User: A threonine on a helix, with nonpolar side chains for neighbours, marks this site on an SCP2 domain-containing protein from Alphaproteobacteria.

The target is: MTVDQIEAQMKANVLNFVGLGALVKFELGGGSTLFIDGRTTPPTISREGGTPDTTLTISPENLAKLADGKLAPTLAFMTGKLKVSGSMGIALKLANMLED

The starting nanobody is: EVQLVESGGGVVQPGGSLRLSCAASGFTYPIVGMSWVRQAPGKGPEWVSSIKVEEDEPLYADSVKGRFTISRDNSKNTLYLQMNSLRPEDTALYYCARDVEDENGRYKTYSSQGTLVTVSS

Structure prediction before any mutation:
């Protein structure tokens, strides 16, 4: 999936992020980023944002697998496919919310 | 209600040992994965060790291989981490996590609040 496709899917499912309570940045490689701002109701999805509470570094392909429930977050950590800066709790909460 | 309750953390001298326990309750879906993750003060989380339940094969980060042993007791629904030859860099908040597979074949992850391990002389 492309970054544009991922953004569109997140926007289509934006209500899944109600209750996140944090600003999360995705670093997707090649300088591409996405932000989920779960501090508001409804949450917002954008290409720019402020200082995140948590940053997830992950390829677009692996992010799509997480969102589809086909990659467990612990396996992604184990193999280096997912890196987290900030809160572990927010990262795990968001991984569950990414599923439709 | 899903609960993961940790114990066994504390302060230990370099070269010492600790055993962490993580007891699970309230899970309604099959547990398919079990993991330990740690977070040193001011750092991001780091994967430590996992068991894939289907394969029952332990896996370790390079930084802990040969020193840490993951195990489980299914009758007590408890995951363990035996930590030997501890170093100051092992100082961290240690979380246990459980992955389940729901009725639609999708993974969900639950984690504990963490227990502090301090390795200091």

How do they meet?

Advisor: All structures and binding outcomes here are computed predictions, not measurements. Numbering is sequential along each chain, with no antibody scheme.

That threonine, target Thr74, hydrogen bonds to binder Asp99. The binder's Val37, Pro45, Trp47 and Leu59 cover a hydrophobic patch formed by target Phe77, Met78, Val84 and Met88. In the binder's CDR3 loop, Tyr107 lies against target Lys70 and Ala72, and Thr109 against target Pro73, while Arg106 and Lys108 pair with the target's acidic residues. Each candidate is compared with the reference, the best design so far.

User: Suppose L59Y were present. Would the nanobody become a poorer binder?

Advisor: No, it is predicted to be about as good as before, and the reference stays. Binder Leu59, just past CDR2, rests on target Met78. The tyrosine candidate has no reliably modelled pose, so what the ring does there is unclear.

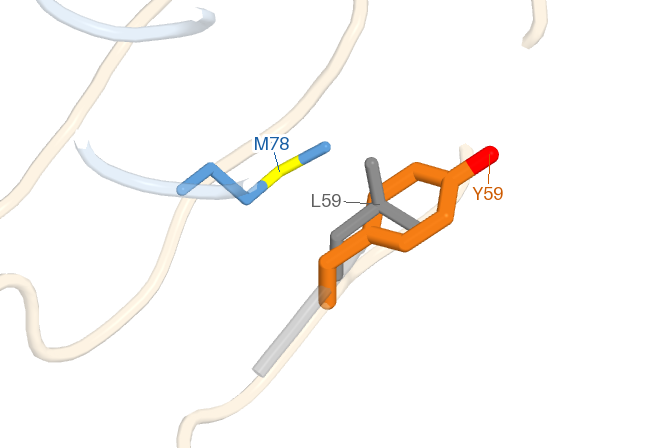
L59Y is shown by target Met78, with the old side chain gray, the new one orange and the target blue. Only one of the repeated predictions is pictured each time, with dashes for its possible hydrogen bonds; some don't hold up in repeat predictions, and the text doesn't count them.

User: S35D+T109V: keep or toss, binding-wise?

Advisor: Keep; predicted binding improves greatly, making this the reference. Binder Val109 retains threonine's contact with target Pro73 and backbone hydrogen bond to target Asn96, and also reaches target Leu92. A methyl in place of a hydroxyl plausibly suits that nonpolar surface. Binder Asp35, at the end of CDR1, settles against target Thr74, which serine only grazes. Either mutation could account for the gain.

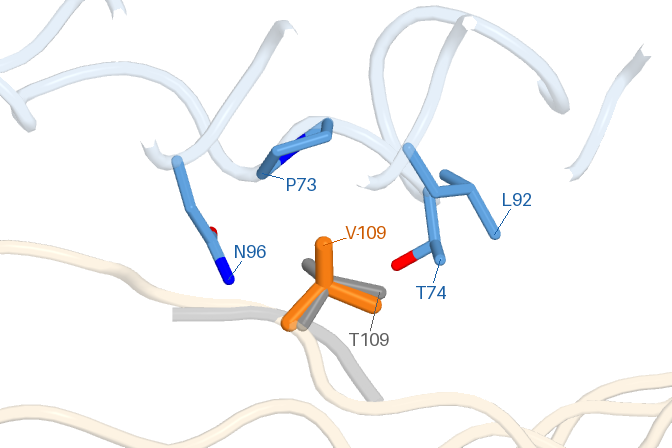
T109V is shown with target Pro73, Thr74, Leu92 and Asn96.

User: Is the S50T+D99N candidate worse at binding than the reference?

Advisor: Yes, it is predicted to be worse. Binder position 50 just brushes target Met78 either way. Binder Asn99 still hydrogen bonds to target Thr74 but no longer fits closely against it. Losing that fit, or the charge, may be the cost, though the mutations are not separated.

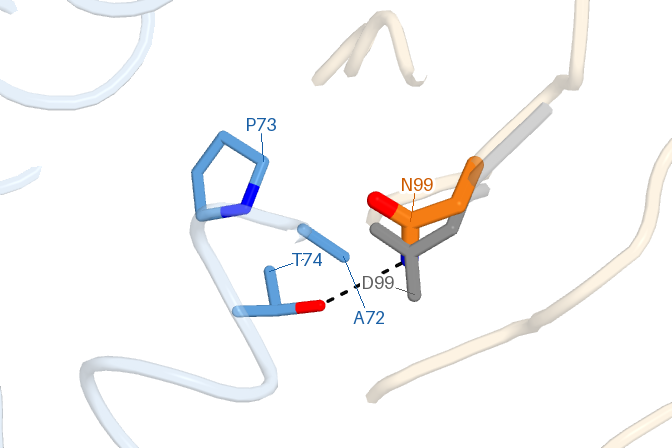
D99N is shown with target Ala72, Pro73 and Thr74.

User: Suppose G33S+V100T were present. Would binding suffer?

Advisor: No, it is expected to stay about level, so neither is carried forward. Binder Ser33, in CDR1, only grazes target Thr74, and binder position 100 makes no lasting contact before or after. Elsewhere, binder Asp35 gains a hydrogen bond to target Thr74, while binder Val37 leaves target Met88.

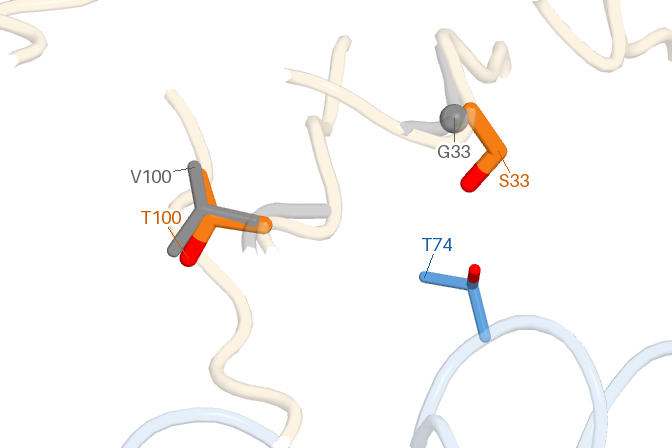
G33S+V100T is shown with target Thr74.

User: Y107I: keep or toss?

Advisor: Toss; predicted binding worsens sharply. Binder Tyr107 lies against target Lys70 and Ala72, and its backbone hydrogen bonds to that of target Gly69. Isoleucine yields no dependable pose. A branched aliphatic side chain may be a poor substitute for a broad ring on this target loop.

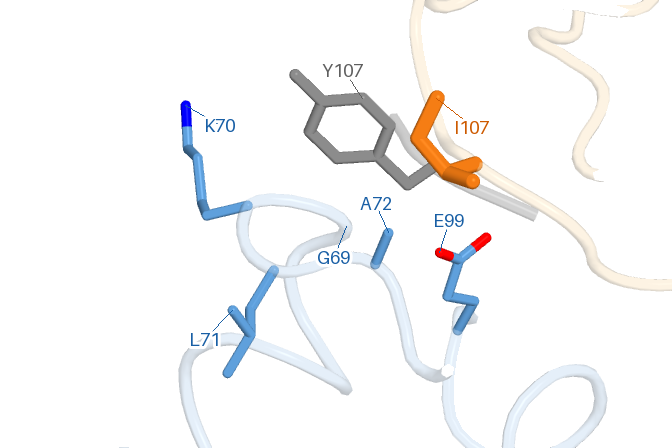
Y107I is shown with target Gly69, Lys70, Leu71, Ala72 and Glu99.

User: Is the D35E candidate worse at binding than the reference?

Advisor: Yes, it is computed to be worse. Binder Glu35 touches target Thr74 as aspartate does, and even adds a hydrogen bond to it, so the contacts do not explain the loss. The longer side chain may simply fit less comfortably.

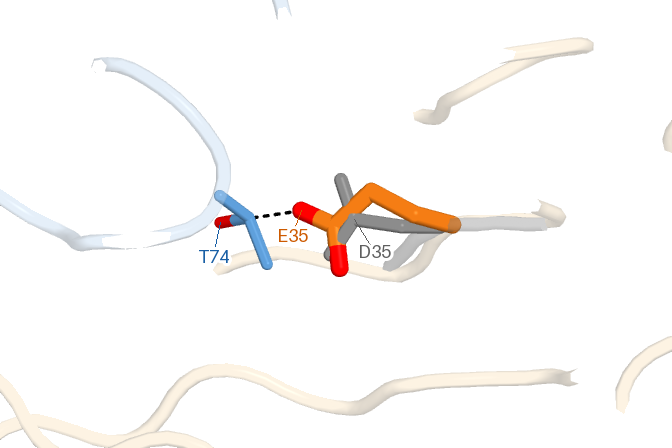
D35E is shown with target Thr74.

User: Suppose G33D were present. Would this be a poorer binder?

Advisor: No, a better one by prediction, and it becomes the reference. Neither glycine nor aspartate holds a steady target contact here, so the effect looks indirect. Binder Asp35 gains a hydrogen bond to target Thr74, and binder Arg106 trades contact with target Gly69 for a hydrogen bond to the backbone of target Asp68. Binder Tyr95 replaces Val37 against target Met88.

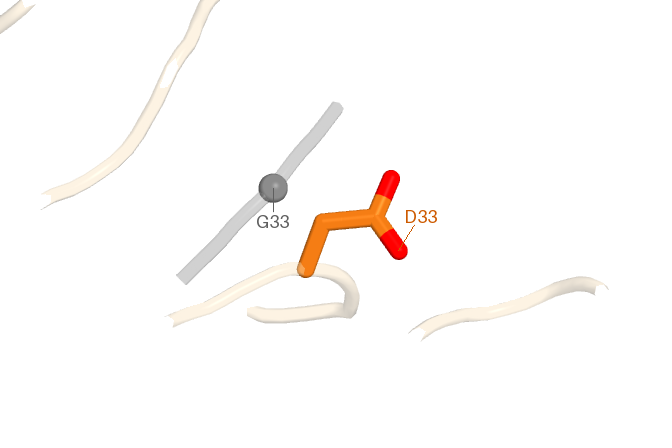
G33D is shown with no target residue near enough to draw.

User: N104S+V109T: keep or toss?

Advisor: Toss; modelled binding is far worse, with no trustworthy pose. In the reference, binder Asn104 only skims target Lys70, whereas binder Val109 sits against target Pro73 and Leu92. That makes the returning hydroxyl at 109 the likelier culprit, although the starting design does hold a pose with threonine there.

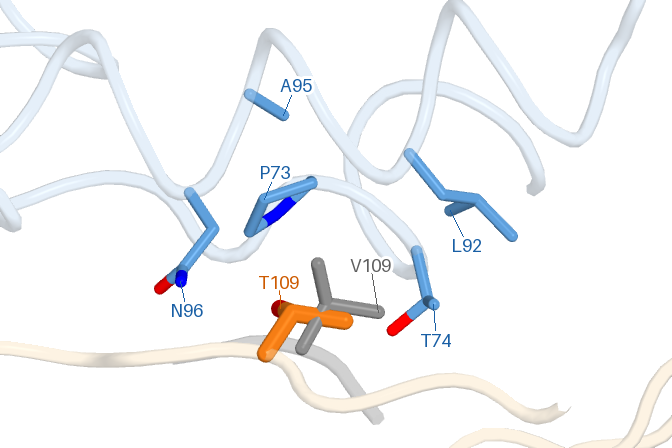
V109T is shown with target Pro73, Thr74, Leu92, Ala95 and Asn96.

User: Is the R106H candidate worse at binding than the reference?

Advisor: Yes, the prediction is worse. Binder Arg106 forms salt bridges with target Asp68, Glu99 and Asp100, and hydrogen bonds to the Asp68 backbone. Histidine merely rests against target Gly69, and binder Tyr95 loses target Met88. Being shorter and mostly uncharged, histidine probably cannot serve this acidic cluster.

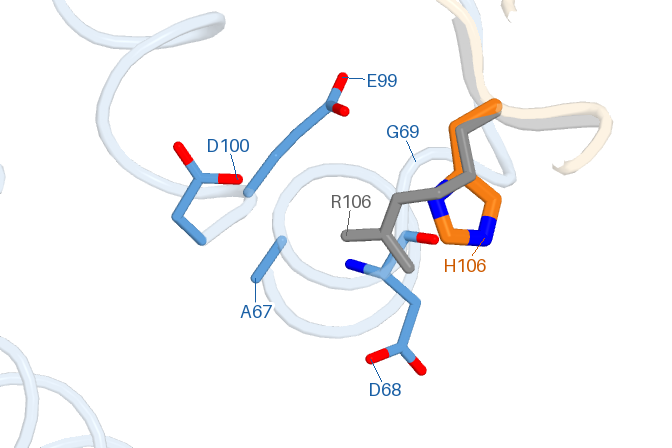
R106H is shown with target Ala67, Asp68, Gly69, Glu99 and Asp100.

User: Suppose K52N+V109T were present. Would the nanobody bind more poorly?

Advisor: Yes, it is predicted to bind far more poorly, and no pose is reliable. Binder Lys52, in CDR2, has no lasting target contact to lose, while binder Val109 has its fit against target Pro73 and Leu92. Both candidates carrying V109T fall steeply, which points toward valine mattering without isolating it.

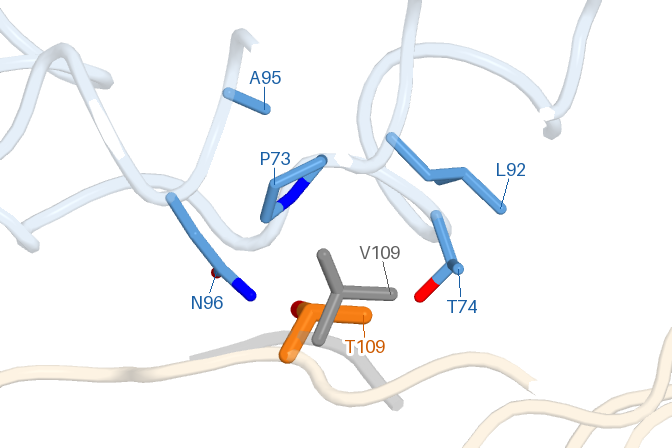
V109T is shown among target Pro73, Thr74, Leu92, Ala95 and Asn96.

User: P30K: keep or toss, binding-wise?

Advisor: Keep; predicted binding improves, and this becomes the reference. Binder position 30, in CDR1, has no steady contact with either side chain. However, binder Asp33 now meets target Leu75 and binder Tyr107 leans on target Gly69, while binder Arg106 gives up its salt bridge to target Asp68. Removing proline may let CDR1 settle differently.

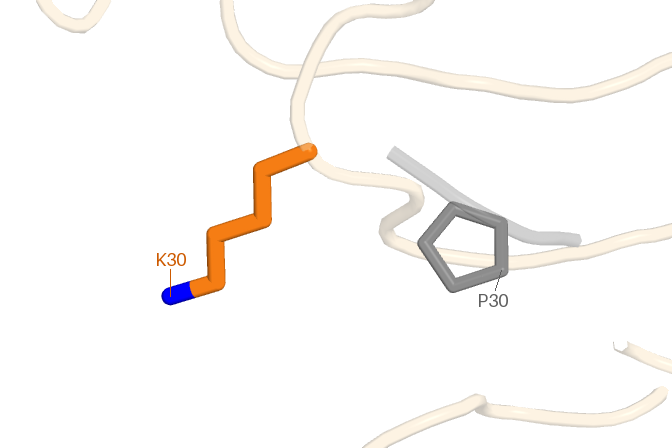
P30K is shown with the old binder laid onto the new pose and no target residue close enough to draw.

User: Is the S50D+R106T candidate worse at binding than the reference?

Advisor: Yes, far worse in the prediction. Binder Arg106 bonds to the backbone of target Ala67 and pairs with target Glu99; threonine only touches target Gly69. Binder Asp50 presses a charge against nonpolar target Met78, which serine hardly reaches, and binder Leu59 loses that methionine. Both mutations plausibly hurt.

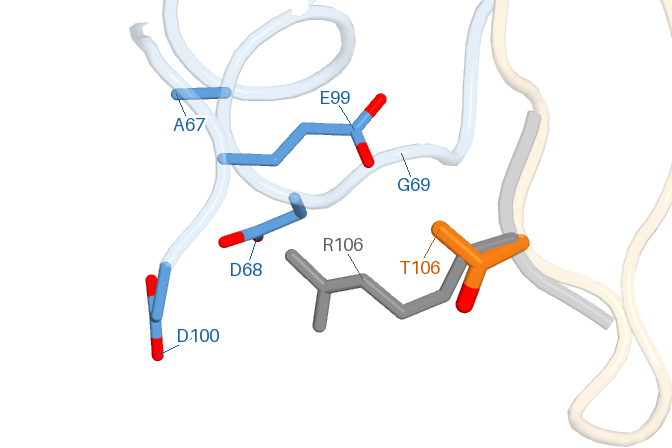
R106T is shown with target Ala67, Asp68, Gly69, Glu99 and Asp100.

User: Suppose D99L were present. Would this be a poorer binder?

Advisor: Yes, a much poorer one as modelled, with no settled pose. Binder Asp99 nestles against target Ala72 and Thr74, hydrogen bonding to that threonine and to the backbone of target Thr74 and Leu75. Its carboxylate appears to cap the start of a helix, where backbone NH groups need partners. Leucine's side chain cannot accept such bonds.

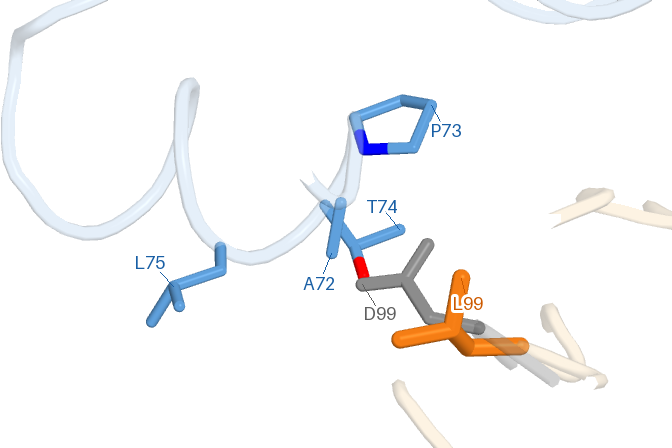
D99L is shown with target Ala72, Pro73, Thr74 and Leu75.

User: Y107K: keep or toss?

Advisor: Toss; computed binding drops steeply. Binder Lys107 keeps the backbone hydrogen bond to target Gly69 and touches target Gly69 and Ala72, but loses tyrosine's contact with target Lys70 and Leu71. Elsewhere, the binder gains contacts around target Met88 and sheds some at target Ala72, Leu75 and Met78. A slender, charged chain apparently cannot cover the loop as the ring does.

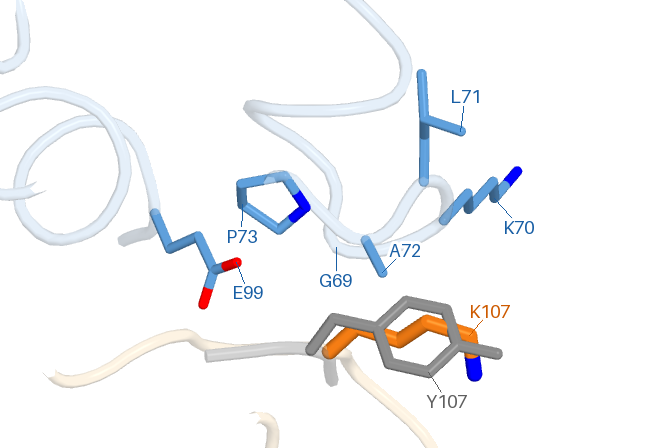
Y107K is shown with target Gly69 through Pro73 and Glu99.

User: Is the D33Y candidate worse at binding than the reference?

Advisor: Yes, it is expected to be worse. Binder Asp33 rests on target Leu75, while tyrosine only brushes target Leu75 and Met78. Binder Asp99 loses its bond to the Leu75 backbone and binder Val109 loses target Leu92, despite gains around target Met88. The bulky ring may nudge the binder out of place.

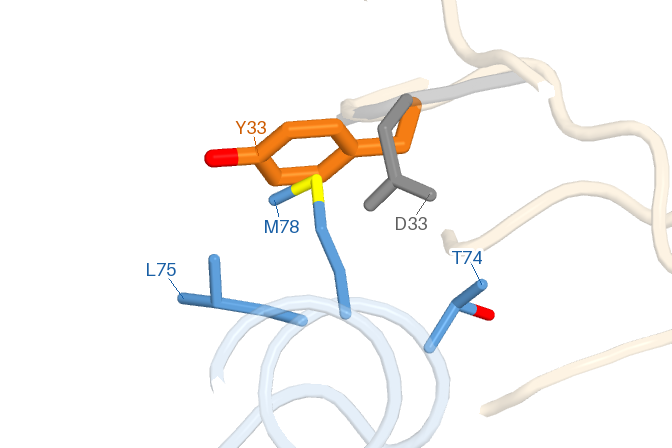
D33Y is shown with target Thr74, Leu75 and Met78.

User: Suppose Y107V were present. Would binding be poorer?

Advisor: Yes, predicted binding is far poorer, and the candidate cannot be placed with confidence. Binder Tyr107 spans target Gly69 through Ala72, a stretch that valine is probably too small to cover.

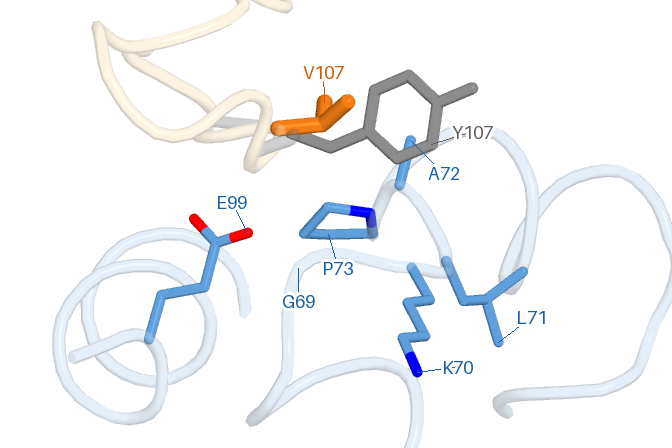
Y107V is shown with target Gly69 through Pro73 and Glu99.

User: Y107T: keep or toss?

Advisor: Toss; modelled binding worsens greatly, again without a dependable pose. Threonine offers a hydroxyl but no ring, which suggests that binder Tyr107 suits target Gly69 through Ala72 through its broad shape and reach.

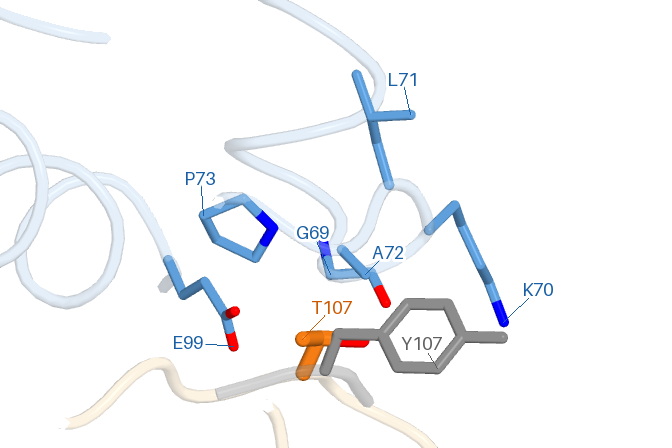
Y107T is shown laid onto the earlier design's pose, with target Gly69 through Pro73 and Glu99.

User: Which design comes out best overall?

Advisor: The one carrying P30K+G33D+S35D+T109V, which is predicted to bind far better than the start and has a confidently modelled interface.

Its sequence is: EVQLVESGGGVVQPGGSLRLSCAASGFTYKIVDMDWVRQAPGKGPEWVSSIKVEEDEPLYADSVKGRFTISRDNSKNTLYLQMNSLRPEDTALYYCARDVEDENGRYKVYSSQGTLVTVSS

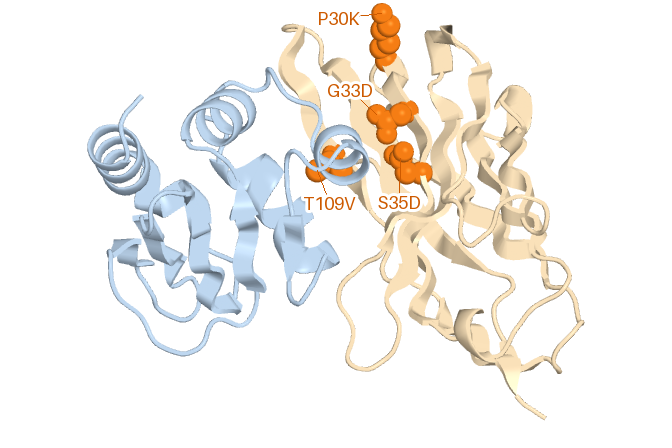
The whole final complex is shown with the target pale blue, the binder pale orange and side chains that differ from the start as orange spheres.

User: What does this target want from a binder?

Advisor: The predictions favor an interface anchored by CDR3. That means aspartate at binder position 99 to hydrogen bond with target Thr74 and Leu75, and tyrosine at 107 to cover the target loop from Gly69 to Ala72. They also favor arginine at binder position 106, facing the target's acidic residues, and probably valine at 109 against target Pro73 and Leu92, though that position never changes alone.

In CDR1, they favor aspartate at 33, aspartate over glutamate at 35, and lysine over proline at 30, seemingly for indirect reasons. Binder Val37, Pro45, Trp47 and Leu59 supply a nonpolar face for target Phe77, Met78, Val84 and Met88, although alternatives there are little explored.

They disfavor leucine at binder position 99, branched side chains or lysine at 107, shorter uncharged ones at 106 and a bulky ring at 33. Asparagine at 99, aspartate at 50 and threonine at 109 are also suspect, on the evidence of paired mutations only.